# Shaping a nanobody against a DUF3572 protein

The target is a DUF3572 domain-containing protein from Rhodospirillales, possibly a single domain of it: MDPFKTYEPKPRPVAMKMTPGDAETIALQVVAWIIGDDTMRDRFISITGCGADDLRNRIDQPAFLGSVLDFLLADESSVLAFADHVGLPPDVAMMARAKLPGWSAPN

The starting binder is a nanobody: QVQLVESGGGPVEAGGSLRLSCAASGRTSSIVLMAWFRQAPGKEREFLSVLLGDDFPLSIADSVKGRFTMSRDPAKITVYLQMNGLKPEDTAVYYCAALRLSDRVRLSSPESYNDWGQGTQVTVSS

The two are predicted to dock like this:
């Protein structure tokens, strides 16, 4: 990958000062993207067992939001597709994951 | 940097219906969620509904469940609140809110939302 290949951060780049609240909003965007895509939604339900009621009950929990990012981060092509969809840098999902409970370094 | 404009309020008879609209403009790509609130005279701002994605209602207040439905136009950054079976106790100013950045996300808490419209008055007569 060309190190000067720009992602096109908008006027407020998230990478410089990500707060736990920023990480929660990134995770919420991931959830929205997952449920808006039939393939991703079906895969998410199959892997996590998380249905609509579980989602409503847990969406405010930072640990749950972290687990959604774990789901995304398990597949690099999904990470790239998400980042392209929301117009954010490709590393934003990993940065967000690090700010939410239950994070541990990949093996 | 996001502007929200509610419309569709007004007087209505008990049992009637109204559809509120909220149009977003400005830096709308930064919006994560949009929600409806209301504030009756002398009361605190009450959470009504929040929608995730195009058509997934994440939450709706018990007081309006079965009567109010939130939706969005998939082609635009516009959300709607369909209000059926209106009662005098639904009289309030109705607000649209957008979540972009938050110190802590609490979907039913007004403090989580960054941008607010000016509100639209709904008055339900008996």
């Amino acid at each position: 990958m060309d190190p000067f290949k720009t992602y096109e951060p908008k006027p407020r780049p998230v990478a410089m000062k990500m707060t736990p609240g920023d990480a929660e909003t990134i995770a919420l965007q991931v959830v929205a993207w997952i449920i808006g895509d039939d393939t991703m939604r079906d895969r998410f339900i199959s892997i996590t067992g998380c249905g609509a009621d579980d989602l409503r009950n847990r969406i405010d929990q930072p640990a749950f939001l972290g687990s959604v990012l774990d789901f995304l981060l398990a597949d690099e092509s999904s990470v790239l597709a998400f980042a392209d969809h929301v117009g954010l840098p490709p590393d934003v999902a990993m940065m967000a994951r690090a700010k939410l409970p239950g994070w541990s370094a990949p093996n | 940097q996001v502007q929200l404009v509610e419309s569709g309020g007004g007087p209505v008879e008990a049992g009637g219906s109204l559809r509120l609209s909220c149009a977003a403009s400005g830096r709308t790509s930064s919006i994560v969620l949009m929600a409806w609130f209301r504030q009756a005279p002398g009361k605190e701002r009450e959470f009504l509904s929040v929608l995730l994605g195009d058509d997934f209602p994440l939450s709706i207040a018990d007081s309006v469940k079965g009567r109010f439905t939130m939706s969005r136009d998939p082609a635009k950054i516009t959300v709607y609140l369909q209000m059926n079976g209106l009662k005098p106790e639904d009289t309030a100013v109705y607000y649209c809110a957008a979540l972009r950045l938050s110190d802590r996300v609490r979907l039913s808490s007004p403090e989580s939302y960054n941008d607010w419209g000016q509100g639209t008055q709904v008055t339900v007569s008996s």

The site is mostly helical, taking in target residues from Gly21 to Ile35 and from Ala52 to Pro62, with Ile59 and Asp60 in a loop. The nanobody approaches with its three binding loops. CDR1 lies by the target's Thr25 and Gln29, CDR2 covers a largely hydrophobic patch, and CDR3 reaches the target's Glu24 and Asp60. Numbering runs sequentially along each chain and follows no antibody scheme.

Nothing here is measured: every structure and every outcome is a prediction. Each step mutates the parent, the best nanobody so far, and is compared with it.

## The CDR2 ring and the CDR3 rim

What does Phe56→Ile do? The CDR2 phenylalanine nestles among the target's Ile35, Ala52, Leu55 and Arg56. The mutant is predicted to bind worse and is dropped. It yields no reliable model of the complex, so we can only infer that a shorter, branched side chain fails to fill the ring's space.

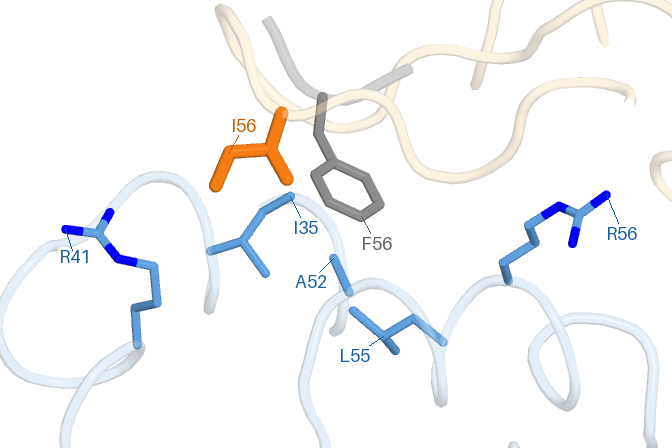
Phe56→Ile beside target Ile35, Ala52, Leu55 and Arg56, with the old side chain in gray, the new one in orange and target residues in blue. Each close-up shows one of several predicted models, with close polar atoms joined by dashes; the discussion ignores those that don't recur across predictions.

What about Leu101→Tyr + Ser102→Ala in CDR3? Both original residues graze the target's Asp22 and Thr25, and the serine also skims its Thr19 and Gly21. Predicted affinity rises, making this the parent. Tyr101 brushes target Thr25, while Ala102 stays in light contact with target Gly21, Asp22 and Thr25. Such faint contacts explain little, and neither mutation can be credited alone.

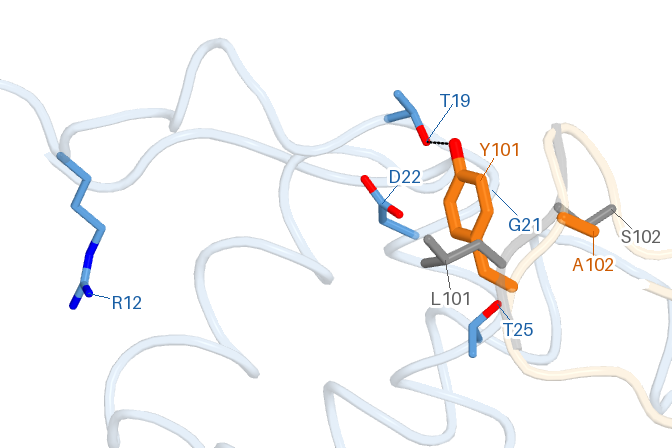
Leu101→Tyr + Ser102→Ala near target Thr19, Gly21, Asp22 and Thr25.

## The CDR2 backbone beside the target's Arg56

How does Pro57→Leu fare? The proline's backbone forms a hydrogen bond with target Arg56. The result is a predicted gain, and leucine is carried forward. The hydrogen bond persists, while the binder's Leu107 loses contact with target Asp60. With no new contact to point to, the benefit may lie in how the loop settles without proline's constraint.

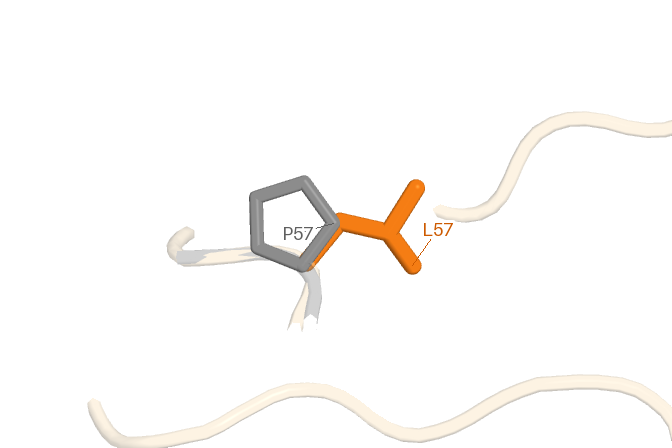
Pro57→Leu, with the old binder laid onto the new pose and no target residue near enough to draw.

And Leu57→Tyr at the same spot? Leucine's link to the target is that backbone bond to Arg56. The tyrosine version ranks lower, so leucine stays. The bond is still there, which leaves the loss unexplained by contacts.

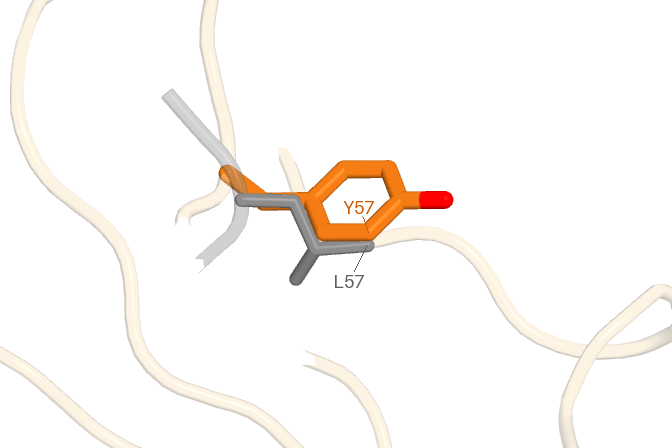
Leu57→Tyr, with no target residue close enough to appear.

## The margins of the interface

What happens with Tyr101→Asp? The tyrosine only brushes target Thr25. Predicted affinity is about the same, and the parent stands. Aspartate grazes the target's Asp22 and Thr25. Trading a large ring for a small acid to so little effect suggests a peripheral position.

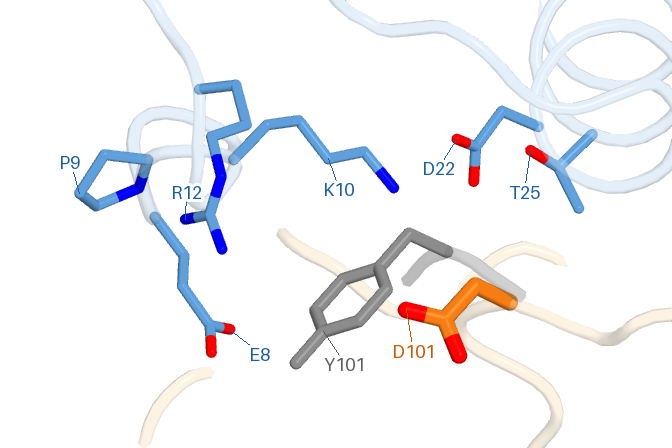
Tyr101→Asp with target residues including Arg12, Asp22 and Thr25.

How does CDR2 respond to Gly53→Trp? The glycine makes glancing contact with target Ala32. Predicted affinity falls, and glycine is retained. Tryptophan finds no lasting contact with the target, although the binder's Leu107 returns to target Asp60. The bulky ring may disturb the loop's shape while offering nothing in exchange.

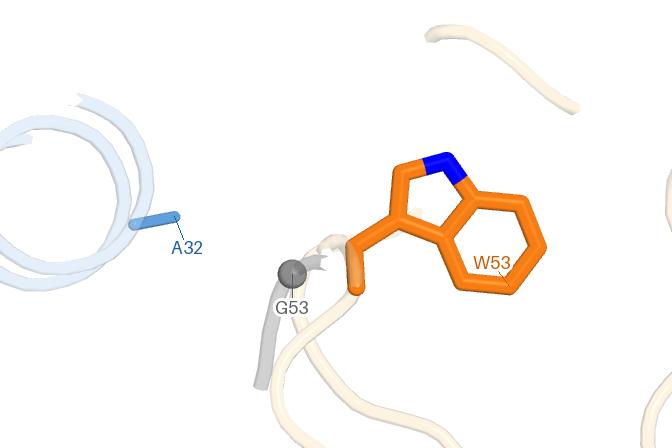
Gly53→Trp and target Ala32.

## Along the target helix from Thr25 to Gln29

What comes of Val32→Ile in CDR1? In the parent, valine rests against the target's Leu28 and Gln29. This design is predicted to bind better and becomes the parent. Isoleucine has the same partners, but the pose shifts and the backbone of the binder's Ala102 gains a hydrogen bond to target Thr25. One extra carbon plausibly reseats the nanobody, with effects that reach another loop.

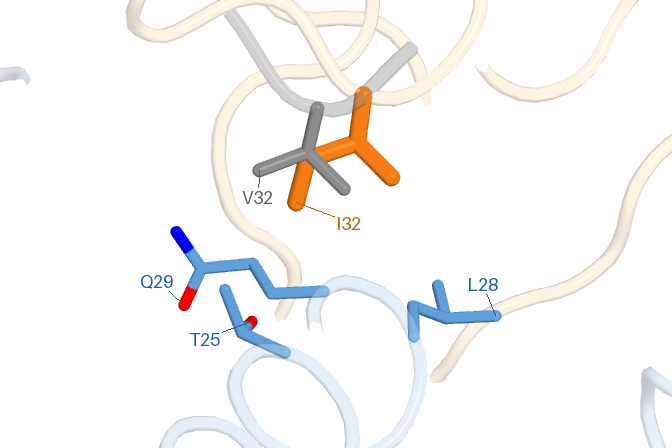
Val32→Ile beside target Thr25, Leu28 and Gln29.

Where does Ala102→Gly lead? The alanine now carries that backbone bond to target Thr25. The step brings a predicted loss and is discarded. The pose moves, and glycine merely skims the target's Gly21, Asp22 and Thr25. The binder's Ile32 picks up target Thr25, but its Arg104 loses both a hydrogen bond to the target's Asp60 backbone and contact with target Pro62. Glycine's flexibility probably loosens CDR3.

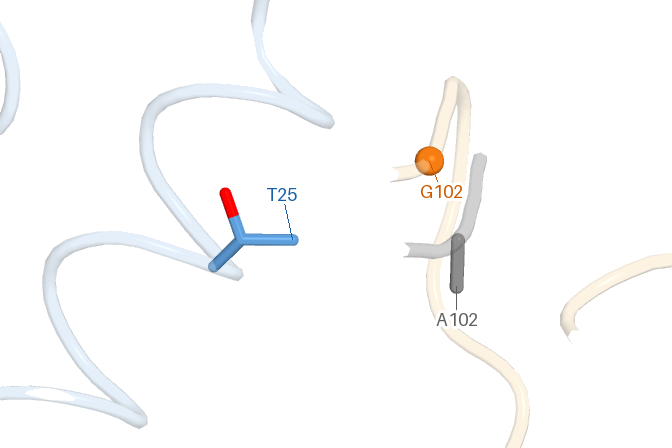
Ala102→Gly next to target Thr25.

## The hydrophobic patch and its neighbours

What does Phe56→Ile do in the current parent? The ring still lies among target Ile35, Ala52, Leu55 and Arg56. Predicted affinity is far lower, and phenylalanine stays. Of those partners isoleucine keeps only Ile35, and as the pose shifts the binder's Leu52 loses its own contact with that residue. Being hydrophobic is apparently not enough here, and the ring's reach seems to matter.

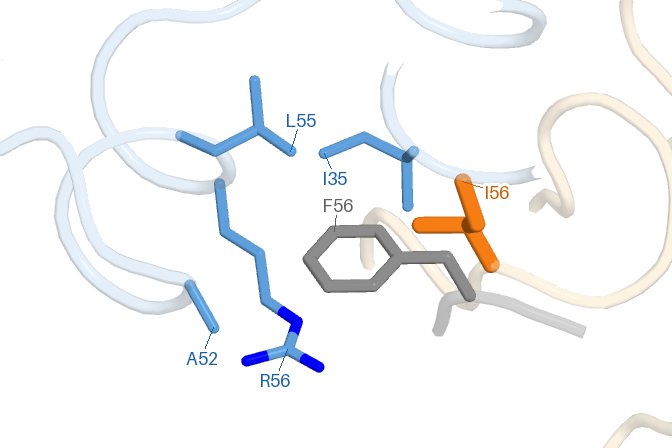
Phe56→Ile with target Ile35, Ala52, Leu55 and Arg56.

What is the effect of Leu52→Ile + Tyr101→Arg + Asp103→Arg? The binder's Leu52 covers target Val31, Ala32 and Ile35, Tyr101 now leans on target Thr25, and Asp103 grazes target Pro20 and Gly21. The combination ranks higher and takes over as parent. Ile52 holds target Val31 and Ala32, Arg101 brushes target Thr25, and Arg103 lightly meets target Gly21 and Glu24. Added positive charge may suit the target's nearby Asp22 and Glu24, but neither arginine forms a salt bridge, and no single mutation can claim the gain.

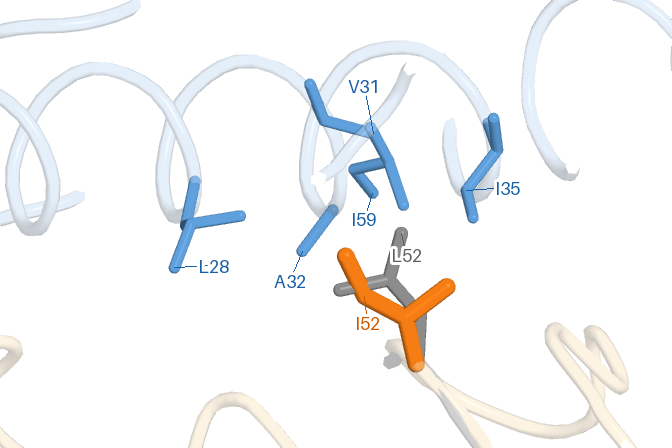
Leu52→Ile among target Leu28, Val31, Ala32, Ile35 and Ile59.

How about Ile32→Leu + Leu57→Thr? The binder's Ile32 sits against target Leu28 and Gln29, and the Leu57 backbone bonds to target Arg56. The pair is predicted to bind worse and is set aside. Leu32 contacts target Thr25 and Gln29, giving up Leu28, while Thr57 preserves the backbone bond. Losing a hydrophobic partner could be the cost, though the threonine may contribute too.

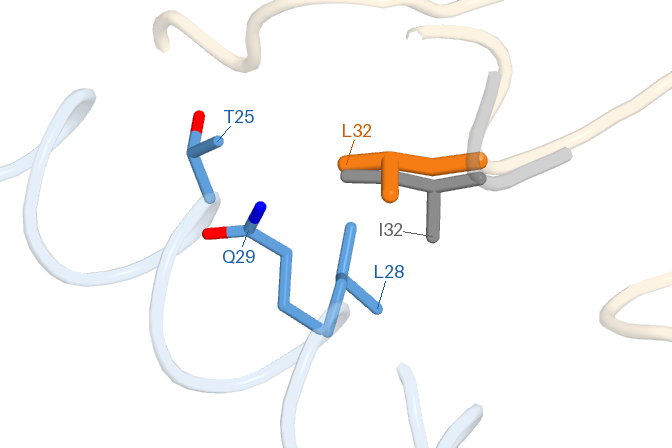
Ile32→Leu beside target Thr25, Leu28 and Gln29.

## Where CDR2 and CDR3 meet the helix

What follows from Ala102→Thr? Alanine touches target Glu24 and makes its backbone bond to target Thr25. Predicted affinity holds roughly steady, so the parent is unchanged. Threonine keeps the bond but not the Glu24 contact. Together with the glycine result, this suggests that the backbone's placement counts for more than the choice between these small side chains.

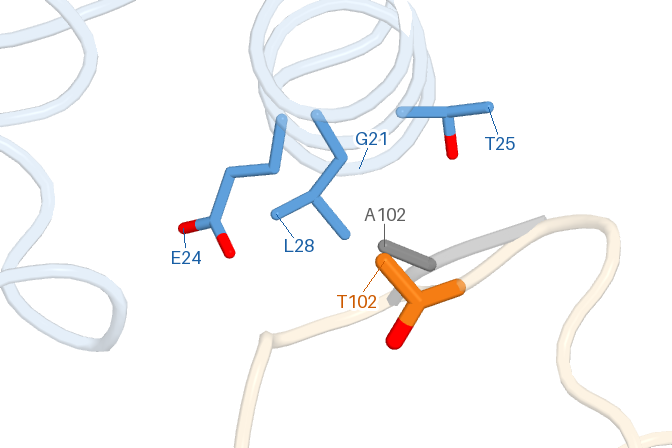
Ala102→Thr near target Gly21, Glu24, Thr25 and Leu28.

What does Ile52→Gln bring? The isoleucine lies on the target's Val31 and Ala32. The predicted loss is large, and the mutation is dropped. No trustworthy pose emerges, so the reason is an inference: a polar amide would give up hydrogen bonds with water to sit on a greasy surface that cannot replace them.

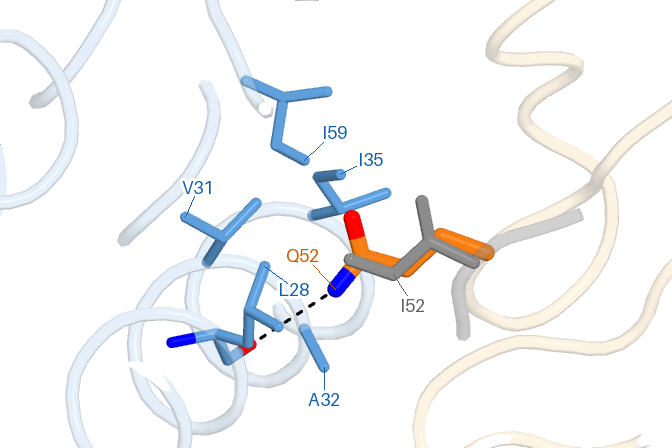
Ile52→Gln with target Leu28, Val31, Ala32, Ile35 and Ile59.

How does Arg101→Phe compare? The arginine has only a glancing contact with target Thr25. The two designs rank about level, and arginine remains. Phenylalanine brushes the same residue, so positive charge at this position seems to matter little.

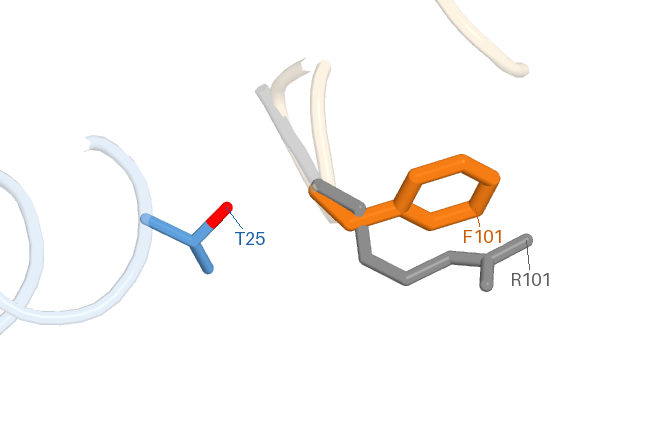
Arg101→Phe by target Thr25.

## Around the target's Ile59 to Pro62

What happens on making Arg104→Gly? This CDR3 arginine forms a hydrogen bond with the target's Asp60 backbone and rests on target Pro62. Predicted affinity is essentially unchanged, and the parent is kept. The side-chain contacts vanish, and Gly104 makes a backbone bond to target Glu24 as the binder's Val105 loses one. The arginine's contacts may be worth less than they look, or the loop may compensate.

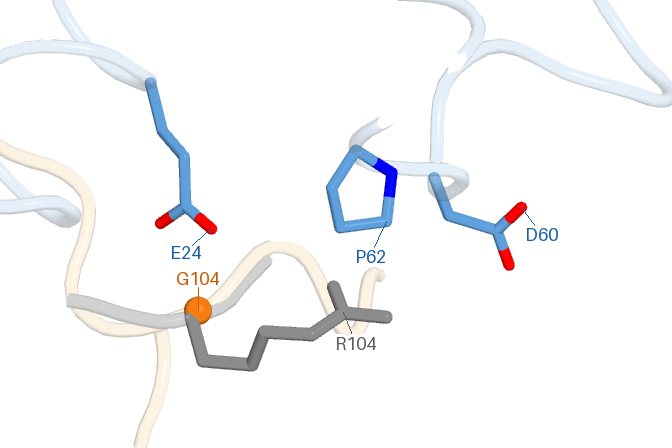
Arg104→Gly with target Glu24, Asp60 and Pro62.

And Leu58→Tyr in CDR2? The leucine sits against target Ile59. Predicted affinity falls steeply, so leucine stays. Tyrosine touches target Arg56 as well as Ile59, the binder's Leu33 and Leu99 reach target Leu28, and its Ile52 reaches target Ile35. These added contacts do not explain a loss. Perhaps the larger, more polar ring fits poorly where leucine is snug.

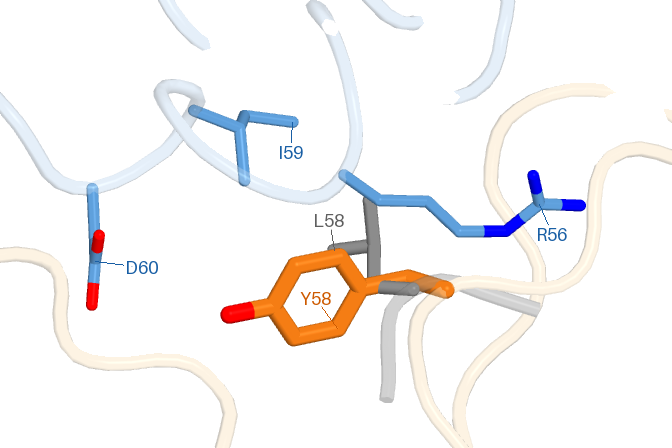
Leu58→Tyr near target Arg56, Ile59 and Asp60.

What do Leu57→Phe + Leu58→Pro do together? The first leucine supplies the backbone bond to target Arg56, and the second contacts target Ile59. This design ranks far lower and is not kept. Phe57 only grazes target Arg56, without the bond, and Pro58 lies against that arginine instead of Ile59. The binder's Leu107 gains target Ile59, while its Arg104 leaves target Pro62. Proline may bend CDR2 out of register, but the two mutations cannot be separated.

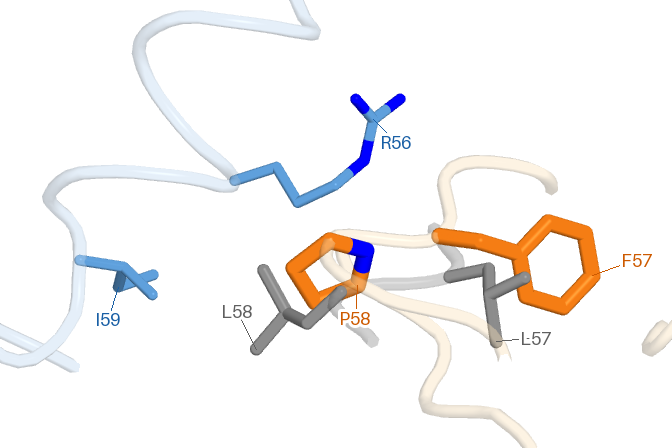
Leu57→Phe + Leu58→Pro beside target Arg56 and Ile59.

## Across CDR2 and CDR3

What results from Phe56→Tyr + Ala102→Pro? The phenylalanine contacts target Ile35, Ala52, Leu55 and Arg56, while the alanine touches target Glu24 and bonds to target Thr25. The mutant is predicted to bind much worse, and the parent stays. Tyr56 retains only target Ile35, Pro102 merely skims target Gly21 and Thr25, and the binder's Leu57 loses its backbone bond. New contacts from the binder's Ile52, Leu58 and Ser59 to target Ile35, Leu55 and Arg56, respectively, do not compensate. Either mutation could be responsible, since tyrosine brings a hydroxyl to a hydrophobic patch and proline restricts the backbone and lacks an amide hydrogen.

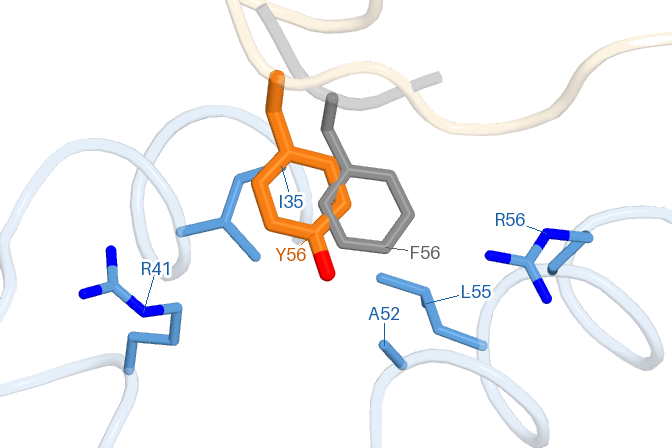
Phe56→Tyr with target Ile35, Ala52, Leu55 and Arg56.

## What this target wants

The best design carries Val32→Ile + Leu52→Ile + Pro57→Leu + Leu101→Arg + Ser102→Ala + Asp103→Arg. Its predicted affinity is far higher than the starting nanobody's, and its interface is modelled with confidence.

Its sequence is: QVQLVESGGGPVEAGGSLRLSCAASGRTSSIILMAWFRQAPGKEREFLSVLIGDDFLLSIADSVKGRFTMSRDPAKITVYLQMNGLKPEDTAVYYCAALRRARRVRLSSPESYNDWGQGTQVTVSS

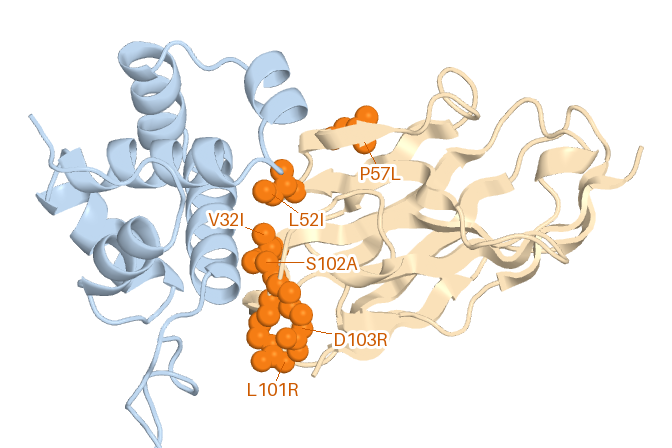
The final complex, with the target in pale blue, the binder in pale orange and side chains that differ from the start as orange spheres.

The predictions favor a closely fitted hydrophobic core built on CDR2. That means phenylalanine at binder position 56, spanning target Ile35, Ala52, Leu55 and Arg56, an aliphatic side chain at 52 over target Val31 and Ala32, and leucine at 58 against target Ile59. In CDR1, they favor isoleucine at 32, beside target Leu28 and Gln29.

Around that core, the modelled binder uses its backbone for hydrogen bonds, from position 57 to target Arg56, from 102 to target Thr25 and from 105 to target Glu24. Leucine does best among the residues tried at 57, and alanine or threonine suits 102. Position 101 tolerates very different side chains, and 104 can give up its arginine with little predicted effect.

The predictions argue against isoleucine at binder position 56, glutamine at 52, tryptophan at 53, tyrosine at 57 or 58, and glycine at 102. Proline at 58 or 102 and tyrosine at 56 are also suspect, though each appears only alongside another mutation. Overall, they favor side chains that match the hydrophobic patch in shape and leave the loops' backbone bonds in place.